# Nanobody variants against a Sel1 repeat protein

The surface this nanobody covers is a mostly helical patch on a Sel1 repeat family protein from Pseudomonadota. It offers aromatic and aliphatic side chains alongside basic residues and glutamines.

Target sequence, possibly one domain of the protein: MVDQLNEKKAFLTWEKSVVSLKTDARQGSARAQRLLAMRYLRGRGVPKDETIAFYWMQLAAQQNFALAHRSLGELYENGSGIALDMTLAGHWYRLAAEQGDPIAKKHLQRLAQPNT

Starting nanobody: EVQLLESGGGEVQPGGSLRLSCAASGFTIKFSIVSWYRQAPGKQREWVSTIDFEGYIDYAESVKGRFTISRDNAKNTLYLQMSSLRAEDTAVYYCAKVKKPILRISDFRKAEQYWGQGTLVTVKP

This is the structural model for those sequences.
Amino acid sequence: MVDQLNEKKAFLTWEKSVVSLKTDARQGSARAQRLLAMRYLRGRGVPKDETIAFYWMQLAAQQNFALAHRSLGELYENGSGIALDMTLAGHWYRLAAEQGDPIAKKHLQRLAQPNT
Amino acid sequence: EVQLLESGGGEVQPGGSLRLSCAASGFTIKFSIVSWYRQAPGKQREWVSTIDFEGYIDYAESVKGRFTISRDNAKNTLYLQMSSLRAEDTAVYYCAKVKKPILRISDFRKAEQYWGQGTLVTVKP
Repeated sequence: MVDQLNEKKAFLTWEKSVVSLKTDARQGSARAQRLLAMRYLRGRGVPKDETIAFYWMQLAAQQNFALAHRSLGELYENGSGIALDMTLAGHWYRLAAEQGDPIAKKHLQRLAQPNT
Repeated sequence: EVQLLESGGGEVQPGGSLRLSCAASGFTIKFSIVSWYRQAPGKQREWVSTIDFEGYIDYAESVKGRFTISRDNAKNTLYLQMSSLRAEDTAVYYCAKVKKPILRISDFRKAEQYWGQGTLVTVKP
């Protein structure tokens, strides 16, 4: 019973925060757009949909937002919501790394190795 | 190439109904921001309704409750079901597709659009 109550509370929290995220994302907030994309990737408060996630992430990345650049690179590397494209993945990781994103730097180092 | 082809216009009596269709090619309606606009004689084109890639729907206040936008993703077709028609609804109706992704989706009416050729709706006096 406690575990079911905690699961219900978590679900309701996600639904409430998605409403706020959708409002802010539609008004152009890059942070909200990336967070909403992440919700669609995982199906948290919305049904999972990697294609919708890719479109929201693309909007966030157009706003010179390093976290969105890295996340868009990950979508291209994994083929999530868009066809896999390692060249574009590297491009977006480089933009994020130039803004100081340490995870994007690690991704670039991994991709630069001969057997990556 | 993007193409939008409206159909379903015609003459109706006040209080009547029509369904407009917009067959789309060169893009996928489901992943687009698509709209109906109309232009009455001697007036500027005005926005009527929009459906976006999340299925969010909005209407101009003047048509809310009377018009219903919908889409059939399998047929790649946009619809406008019009009911309780009035003389002021007489216009050429256009479907439109936002050309490029826009940073603020709420600004879609300011974005550059692809336009259809239009279909005439006449509501008799």

All structures here, and all verdicts on whether an edit strengthens, weakens or preserves binding, are computed rather than measured.

At the start, the binder's CDR1 lies against target Thr51 and Tyr55, CDR2 meets Arg26, Tyr40 and Trp56, and CDR3 reaches Arg26, Gln27, Gln33, Trp56 and Gln63. Each round is compared with the parent, meaning the best design so far.

## Round 1: F31D and E54M

Together, F31D and E54M score below the parent. In the parent, binder Phe31 rests on target Thr51 and Tyr55, while binder Glu54 hydrogen-bonds to target Tyr40 and Trp56. Losing either the ring or that carboxylate could matter, but the variant has no reliable pose to inspect.

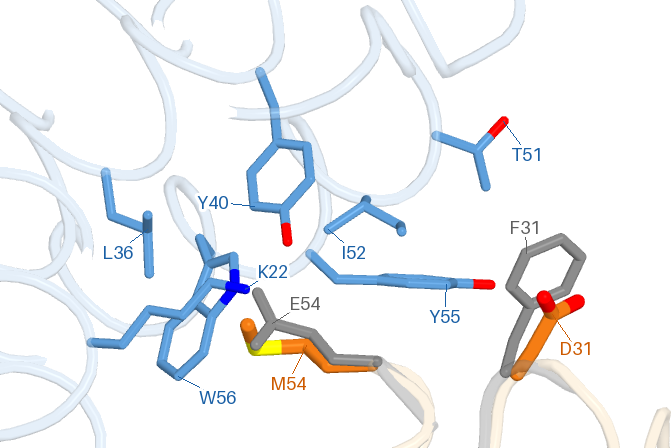
F31D and E54M laid onto the parent's pose, with old side chains gray, new ones orange and target residues, including Tyr40, Thr51, Tyr55 and Trp56, blue. Throughout, dashed lines are the polar contacts of just the one model drawn; the discussion ignores those that don't recur across predictions.

## Round 2: Y56F and P101N

Y56F with P101N is predicted to be neutral, so the parent stays. Binder position 56 in CDR2 still leans on target Arg26 without its hydroxyl. In CDR3, Asn101 sits against target Leu59, which proline only grazed, but the closer contact brings no evident gain.

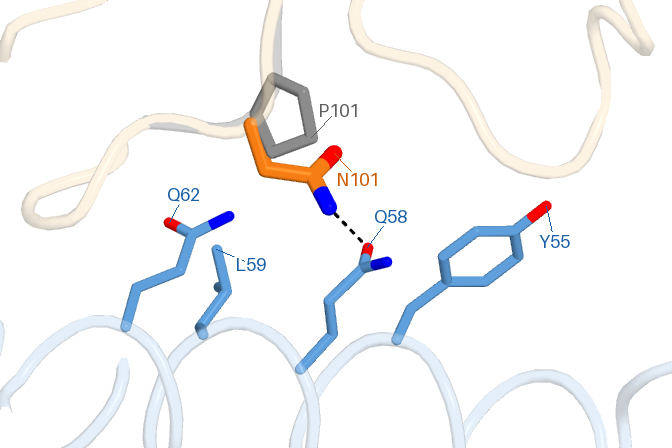
P101N beside target Tyr55, Gln58, Leu59 and Gln62.

## Round 3: F31H and E54Y

The prediction for F31H plus E54Y is deleterious. Histidine is a more polar partner for target Thr51 and Tyr55, and tyrosine puts a bulky, uncharged ring where glutamate bonded to target Tyr40 and Trp56. Either might explain it, though the new placement is uncertain.

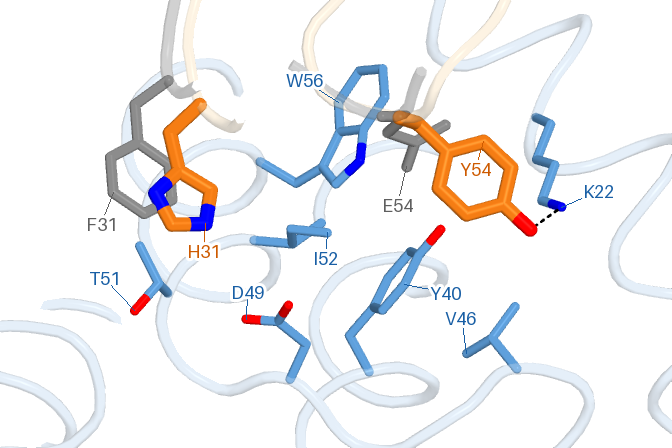
F31H and E54Y near target Lys22, Tyr40, Thr51 and Trp56.

## Round 4: F53Y

F53Y alone scores below the parent. Binder Phe53 in CDR2 packs against target Trp56, and the tyrosine variant cannot be placed with confidence. The only addition is a hydroxyl, which suggests that this hydrophobic spot accommodates a polar group poorly.

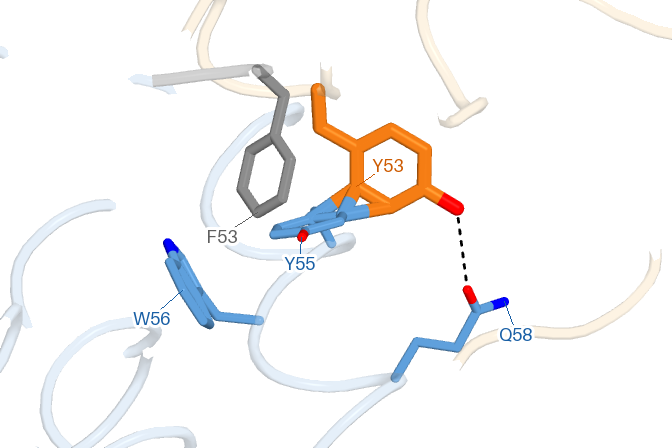
F53Y beside target Tyr55, Trp56 and Gln58.

## Round 5: F53W and R104T

Combining F53W with R104T is predicted to be deleterious. The first enlarges the ring against target Trp56, and the second removes an arginine that hydrogen-bonds to the backbone of target Gln27. No trustworthy pose emerges, and the two effects cannot be separated.

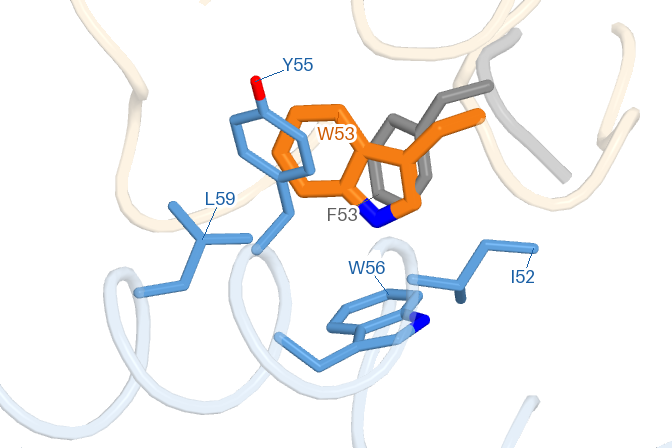
F53W with target Ile52, Tyr55, Trp56 and Leu59.

## Round 6: Y56F

On its own, Y56F scores level with the parent and is not kept. Either ring lies against target Arg26, so the hydroxyl appears dispensable.

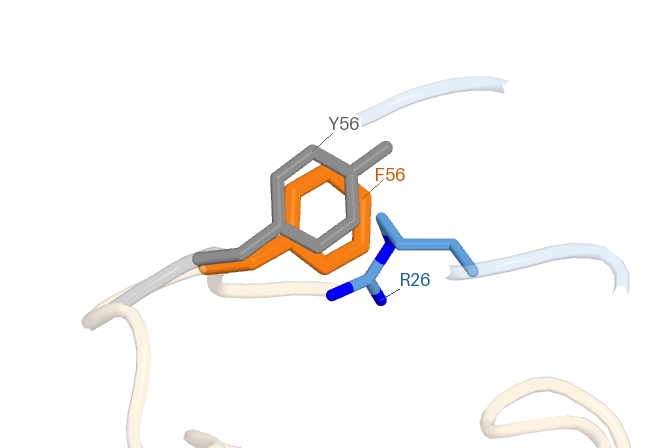
Y56F next to target Arg26.

## Round 7: L103Q

L103Q comes out neutral, leaving the parent unchanged. Like leucine, glutamine at this CDR3 position contacts target Gln63 and keeps a main-chain hydrogen bond to target Gln33, a bond that needs no particular side chain. Binder Phe31 also picks up target Ile52, without evident benefit.

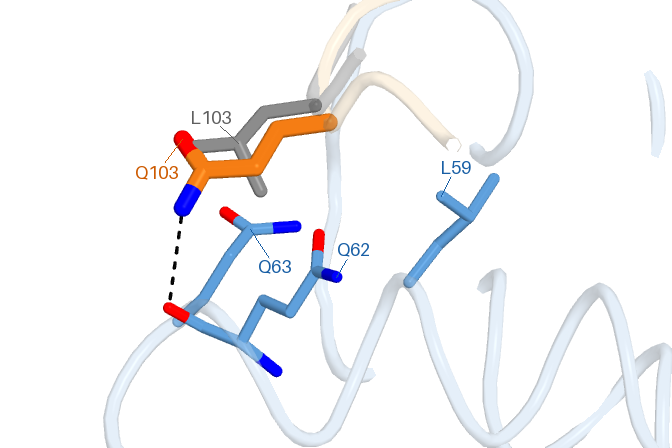
L103Q near target Leu59, Gln62 and Gln63.

## Round 8: L103V

L103V scores far above the parent and is carried forward. The bond to target Gln33 and the packing against Gln63 are present before and after, so the contacts do not explain the gain. One possibility is that compact, beta-branched valine steadies the loop in a suitable shape.

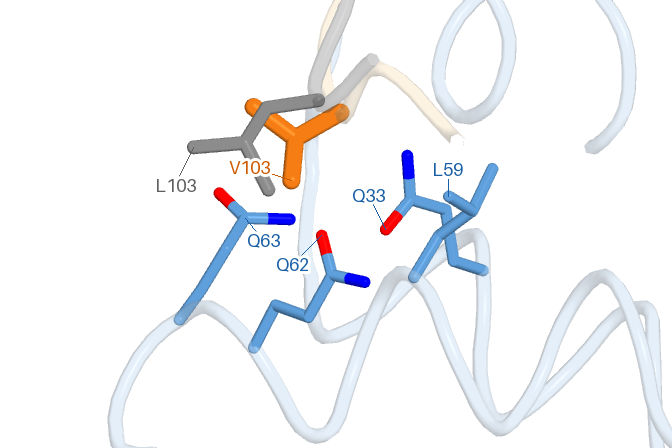
L103V among target Gln33, Leu59, Gln62 and Gln63.

## Round 9: D52Q and V103N

D52Q with V103N is predicted to be strongly deleterious. Binder Asp52 forms a salt bridge with target Arg26, which neutral glutamine cannot reproduce, and the valine beside target Gln63 goes too. Both losses are plausible causes, although the variant has no dependable pose.

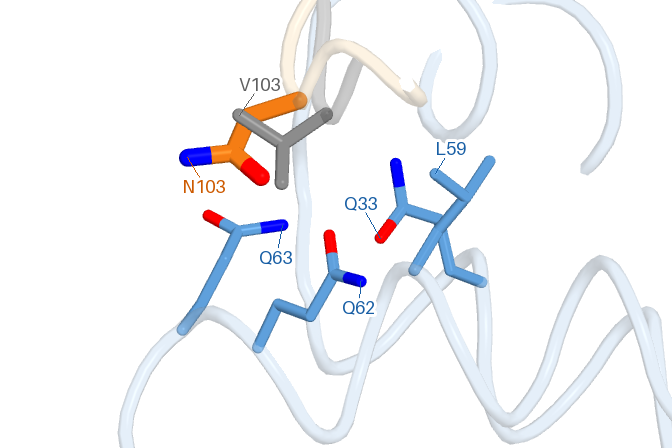
V103N with target Gln33, Leu59, Gln62 and Gln63.

## Round 10: V103W

V103W scores below the parent. Tryptophan retains the backbone bond to target Gln33 and the contact with Gln63. As with leucine and glutamine, the same partners are not enough to match valine, perhaps because size or backbone preference matters more.

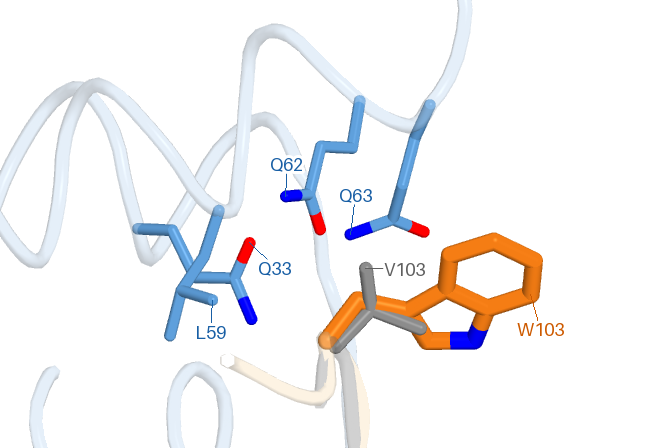
V103W beside target Gln33, Leu59, Gln62 and Gln63.

## Round 11: I105W

I105W is predicted to be neutral and is not adopted. Binder Ile105 shares a backbone-to-backbone hydrogen bond with target Arg26 and touches Arg26, Trp56 and Leu59. Tryptophan keeps only the Arg26 interactions, while binder Glu54 switches its salt bridge from target Lys22 to Arg26. The preserved main-chain bond may be why the swap is tolerated.

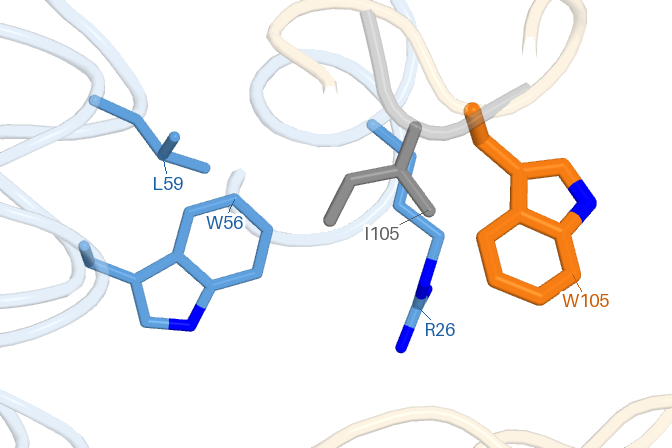
I105W near target Arg26, Trp56 and Leu59.

## Round 12: F31L and E54F

With F31L and E54F, the design scores far below the parent. Phenylalanine can supply neither binder Glu54's salt bridge to target Lys22 nor its hydrogen bonds to Tyr40 and Trp56, and leucine removes the ring facing target Tyr55. The resulting pose is unreliable. Position 31 has changed only alongside 54, so its share is unknown.

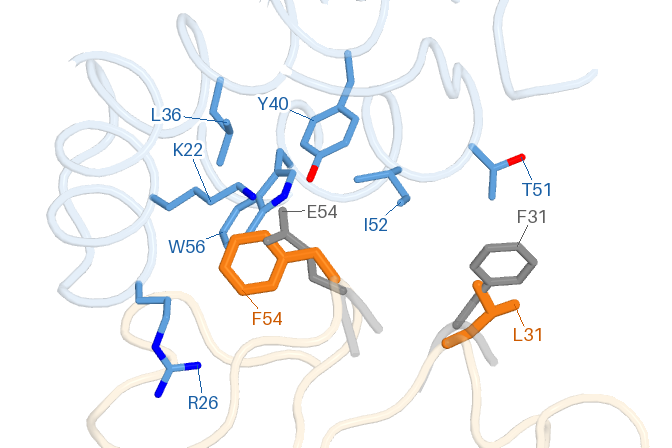
F31L and E54F with target Lys22, Tyr40, Thr51 and Trp56.

## Round 13: D52Q and R104W

The pair D52Q and R104W is predicted to be strongly deleterious. It removes the charge paired with target Arg26 and the arginine bonded to the backbone of target Gln27, and no convincing pose remains. Both D52Q variants fall a long way, which implicates binder Asp52 without isolating it.

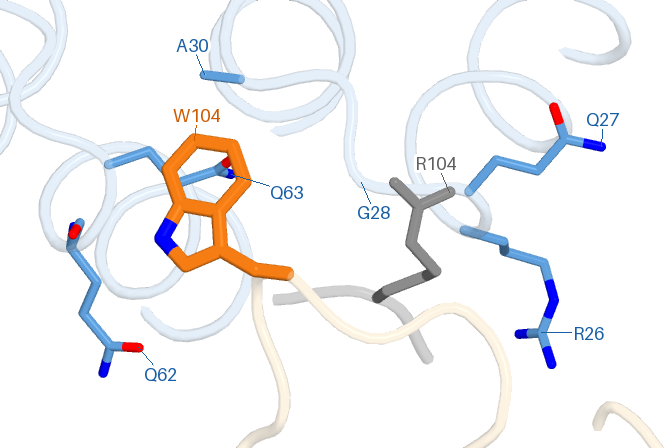
R104W laid onto the parent's pose, near target Arg26, Gln27 and Gly28.

## Round 14: E54D and Y56T

E54D with Y56T scores above the parent, and both edits are carried forward. Binder Asp54 keeps the salt bridge to target Lys22 and the hydrogen bonds to Tyr40 and Trp56. Binder Thr56 still touches target Arg26, and binder Phe53 now reaches target Leu59. A shorter acid may let CDR2 settle closer, but either edit could be responsible.

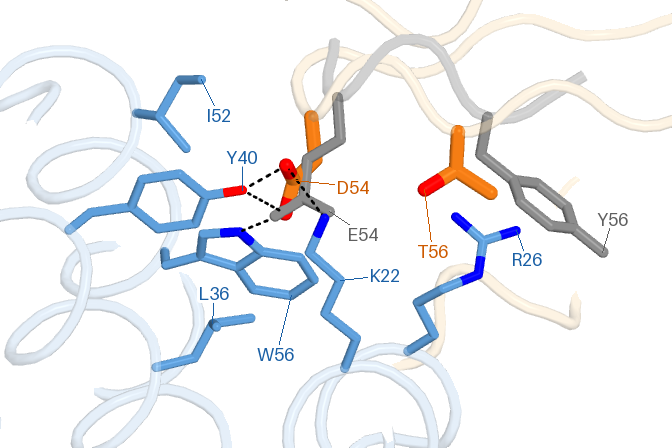
E54D and Y56T beside target Lys22, Arg26, Tyr40 and Trp56.

## Round 15: F53W

By itself, F53W is predicted to be deleterious. Both rings contact target Tyr55, Trp56 and Leu59, and binder Lys30 even gains a salt bridge to target Asp49, so the contacts leave the drop unexplained. Taken with F53Y, it suggests a site that dislikes rings larger or more polar than phenylalanine's.

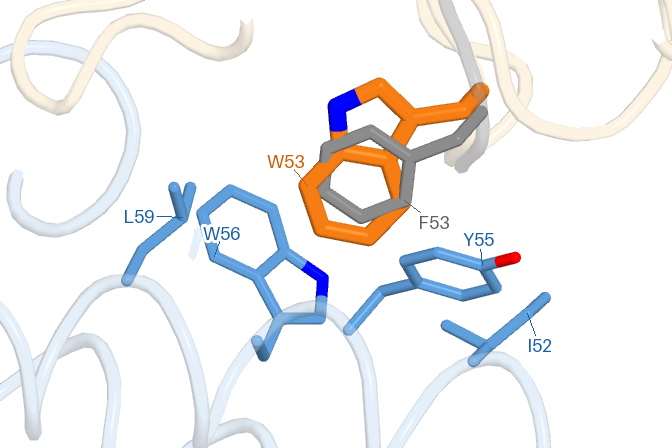
F53W among target Ile52, Tyr55, Trp56 and Leu59.

## Round 16: V103L and S106E

V103L plus S106E scores far below the parent. Leucine keeps target Gln33 and Gln63 but loses Gln62, which valine touches in this parent. Binder Ser106's main-chain bond with target Arg26 gives way to glutamate resting on Gln27, and binder Ile105 loses target Leu59. Undoing round 8 probably accounts for part of this, while the cost of S106E alone is unknown.

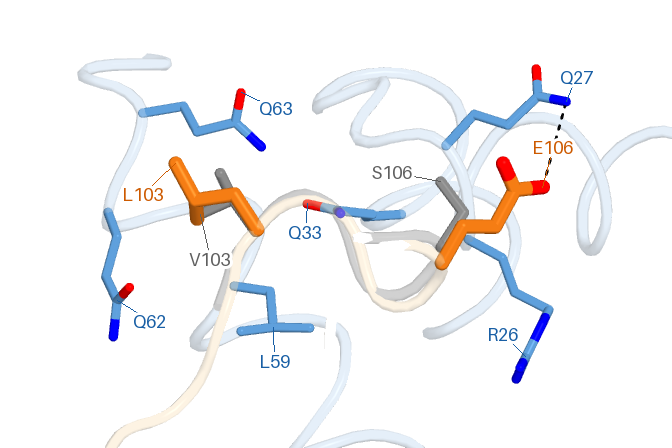
V103L and S106E near target Arg26, Gln27, Gln33, Gln62 and Gln63.

## Round 17: T56Y and I102L

T56Y with I102L is predicted to be beneficial, and both are kept. Tyrosine lies against target Arg26 as threonine did, and binder residue 102 only brushes target Leu59 in either form, so the contacts offer no clear reason. An aromatic face may suit arginine better, or leucine may alter the loop's shape.

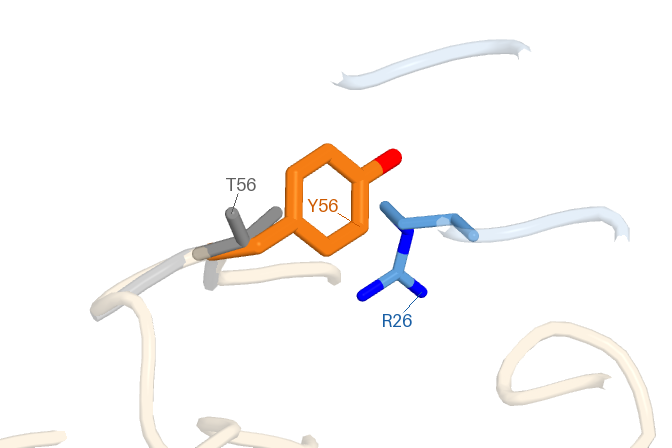
T56Y next to target Arg26.

## The overall best design

The round 17 variant ranks highest and scores far above the start, with a moderately confident predicted interface. It carries E54D, I102L and L103V, with position 56 back at tyrosine.

Final sequence: EVQLLESGGGEVQPGGSLRLSCAASGFTIKFSIVSWYRQAPGKQREWVSTIDFDGYIDYAESVKGRFTISRDNAKNTLYLQMSSLRAEDTAVYYCAKVKKPLVRISDFRKAEQYWGQGTLVTVKP

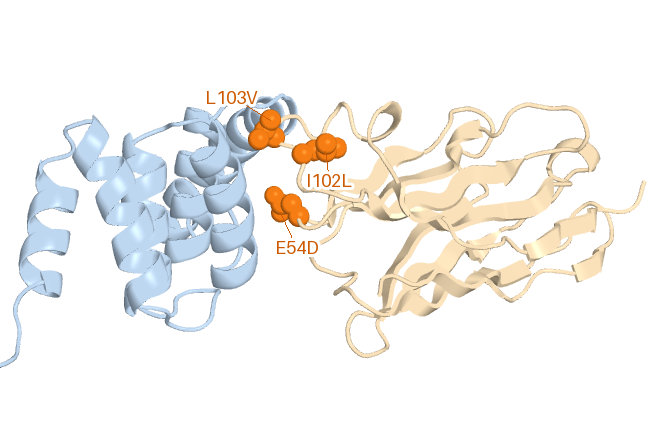
The final complex, with the target pale blue, the binder pale orange and the side chains changed by E54D, I102L and L103V as orange spheres.

## What this target wants from a binder

In CDR2, the predictions favor a phenyl ring flanked by acids. Binder Asp52 pairs with target Arg26, and binder Phe53 covers target Tyr55, Trp56 and Leu59. A carboxylate at 54, aspartate in the best design, serves target Lys22, Tyr40 and Trp56. At binder position 56, tyrosine and phenylalanine perform alike. In CDR1, the best design retains Phe31 against target Thr51 and Tyr55.

In CDR3, the clearest predicted preference is valine at 103, beside target Gln62 and Gln63. This loop attaches largely through its main chain, from 103 to target Gln33 and from 105 and 106 to target Arg26, with binder Arg104 bonding to the backbone of target Gln27. Position 105 accepts isoleucine or tryptophan.

The predictions argue against tyrosine or tryptophan at 53 and against larger residues at 103. They also disfavor removing the charge at 52 or 54, replacing Phe31 or Arg104, and putting glutamate at 106, although those warnings rest only on paired edits.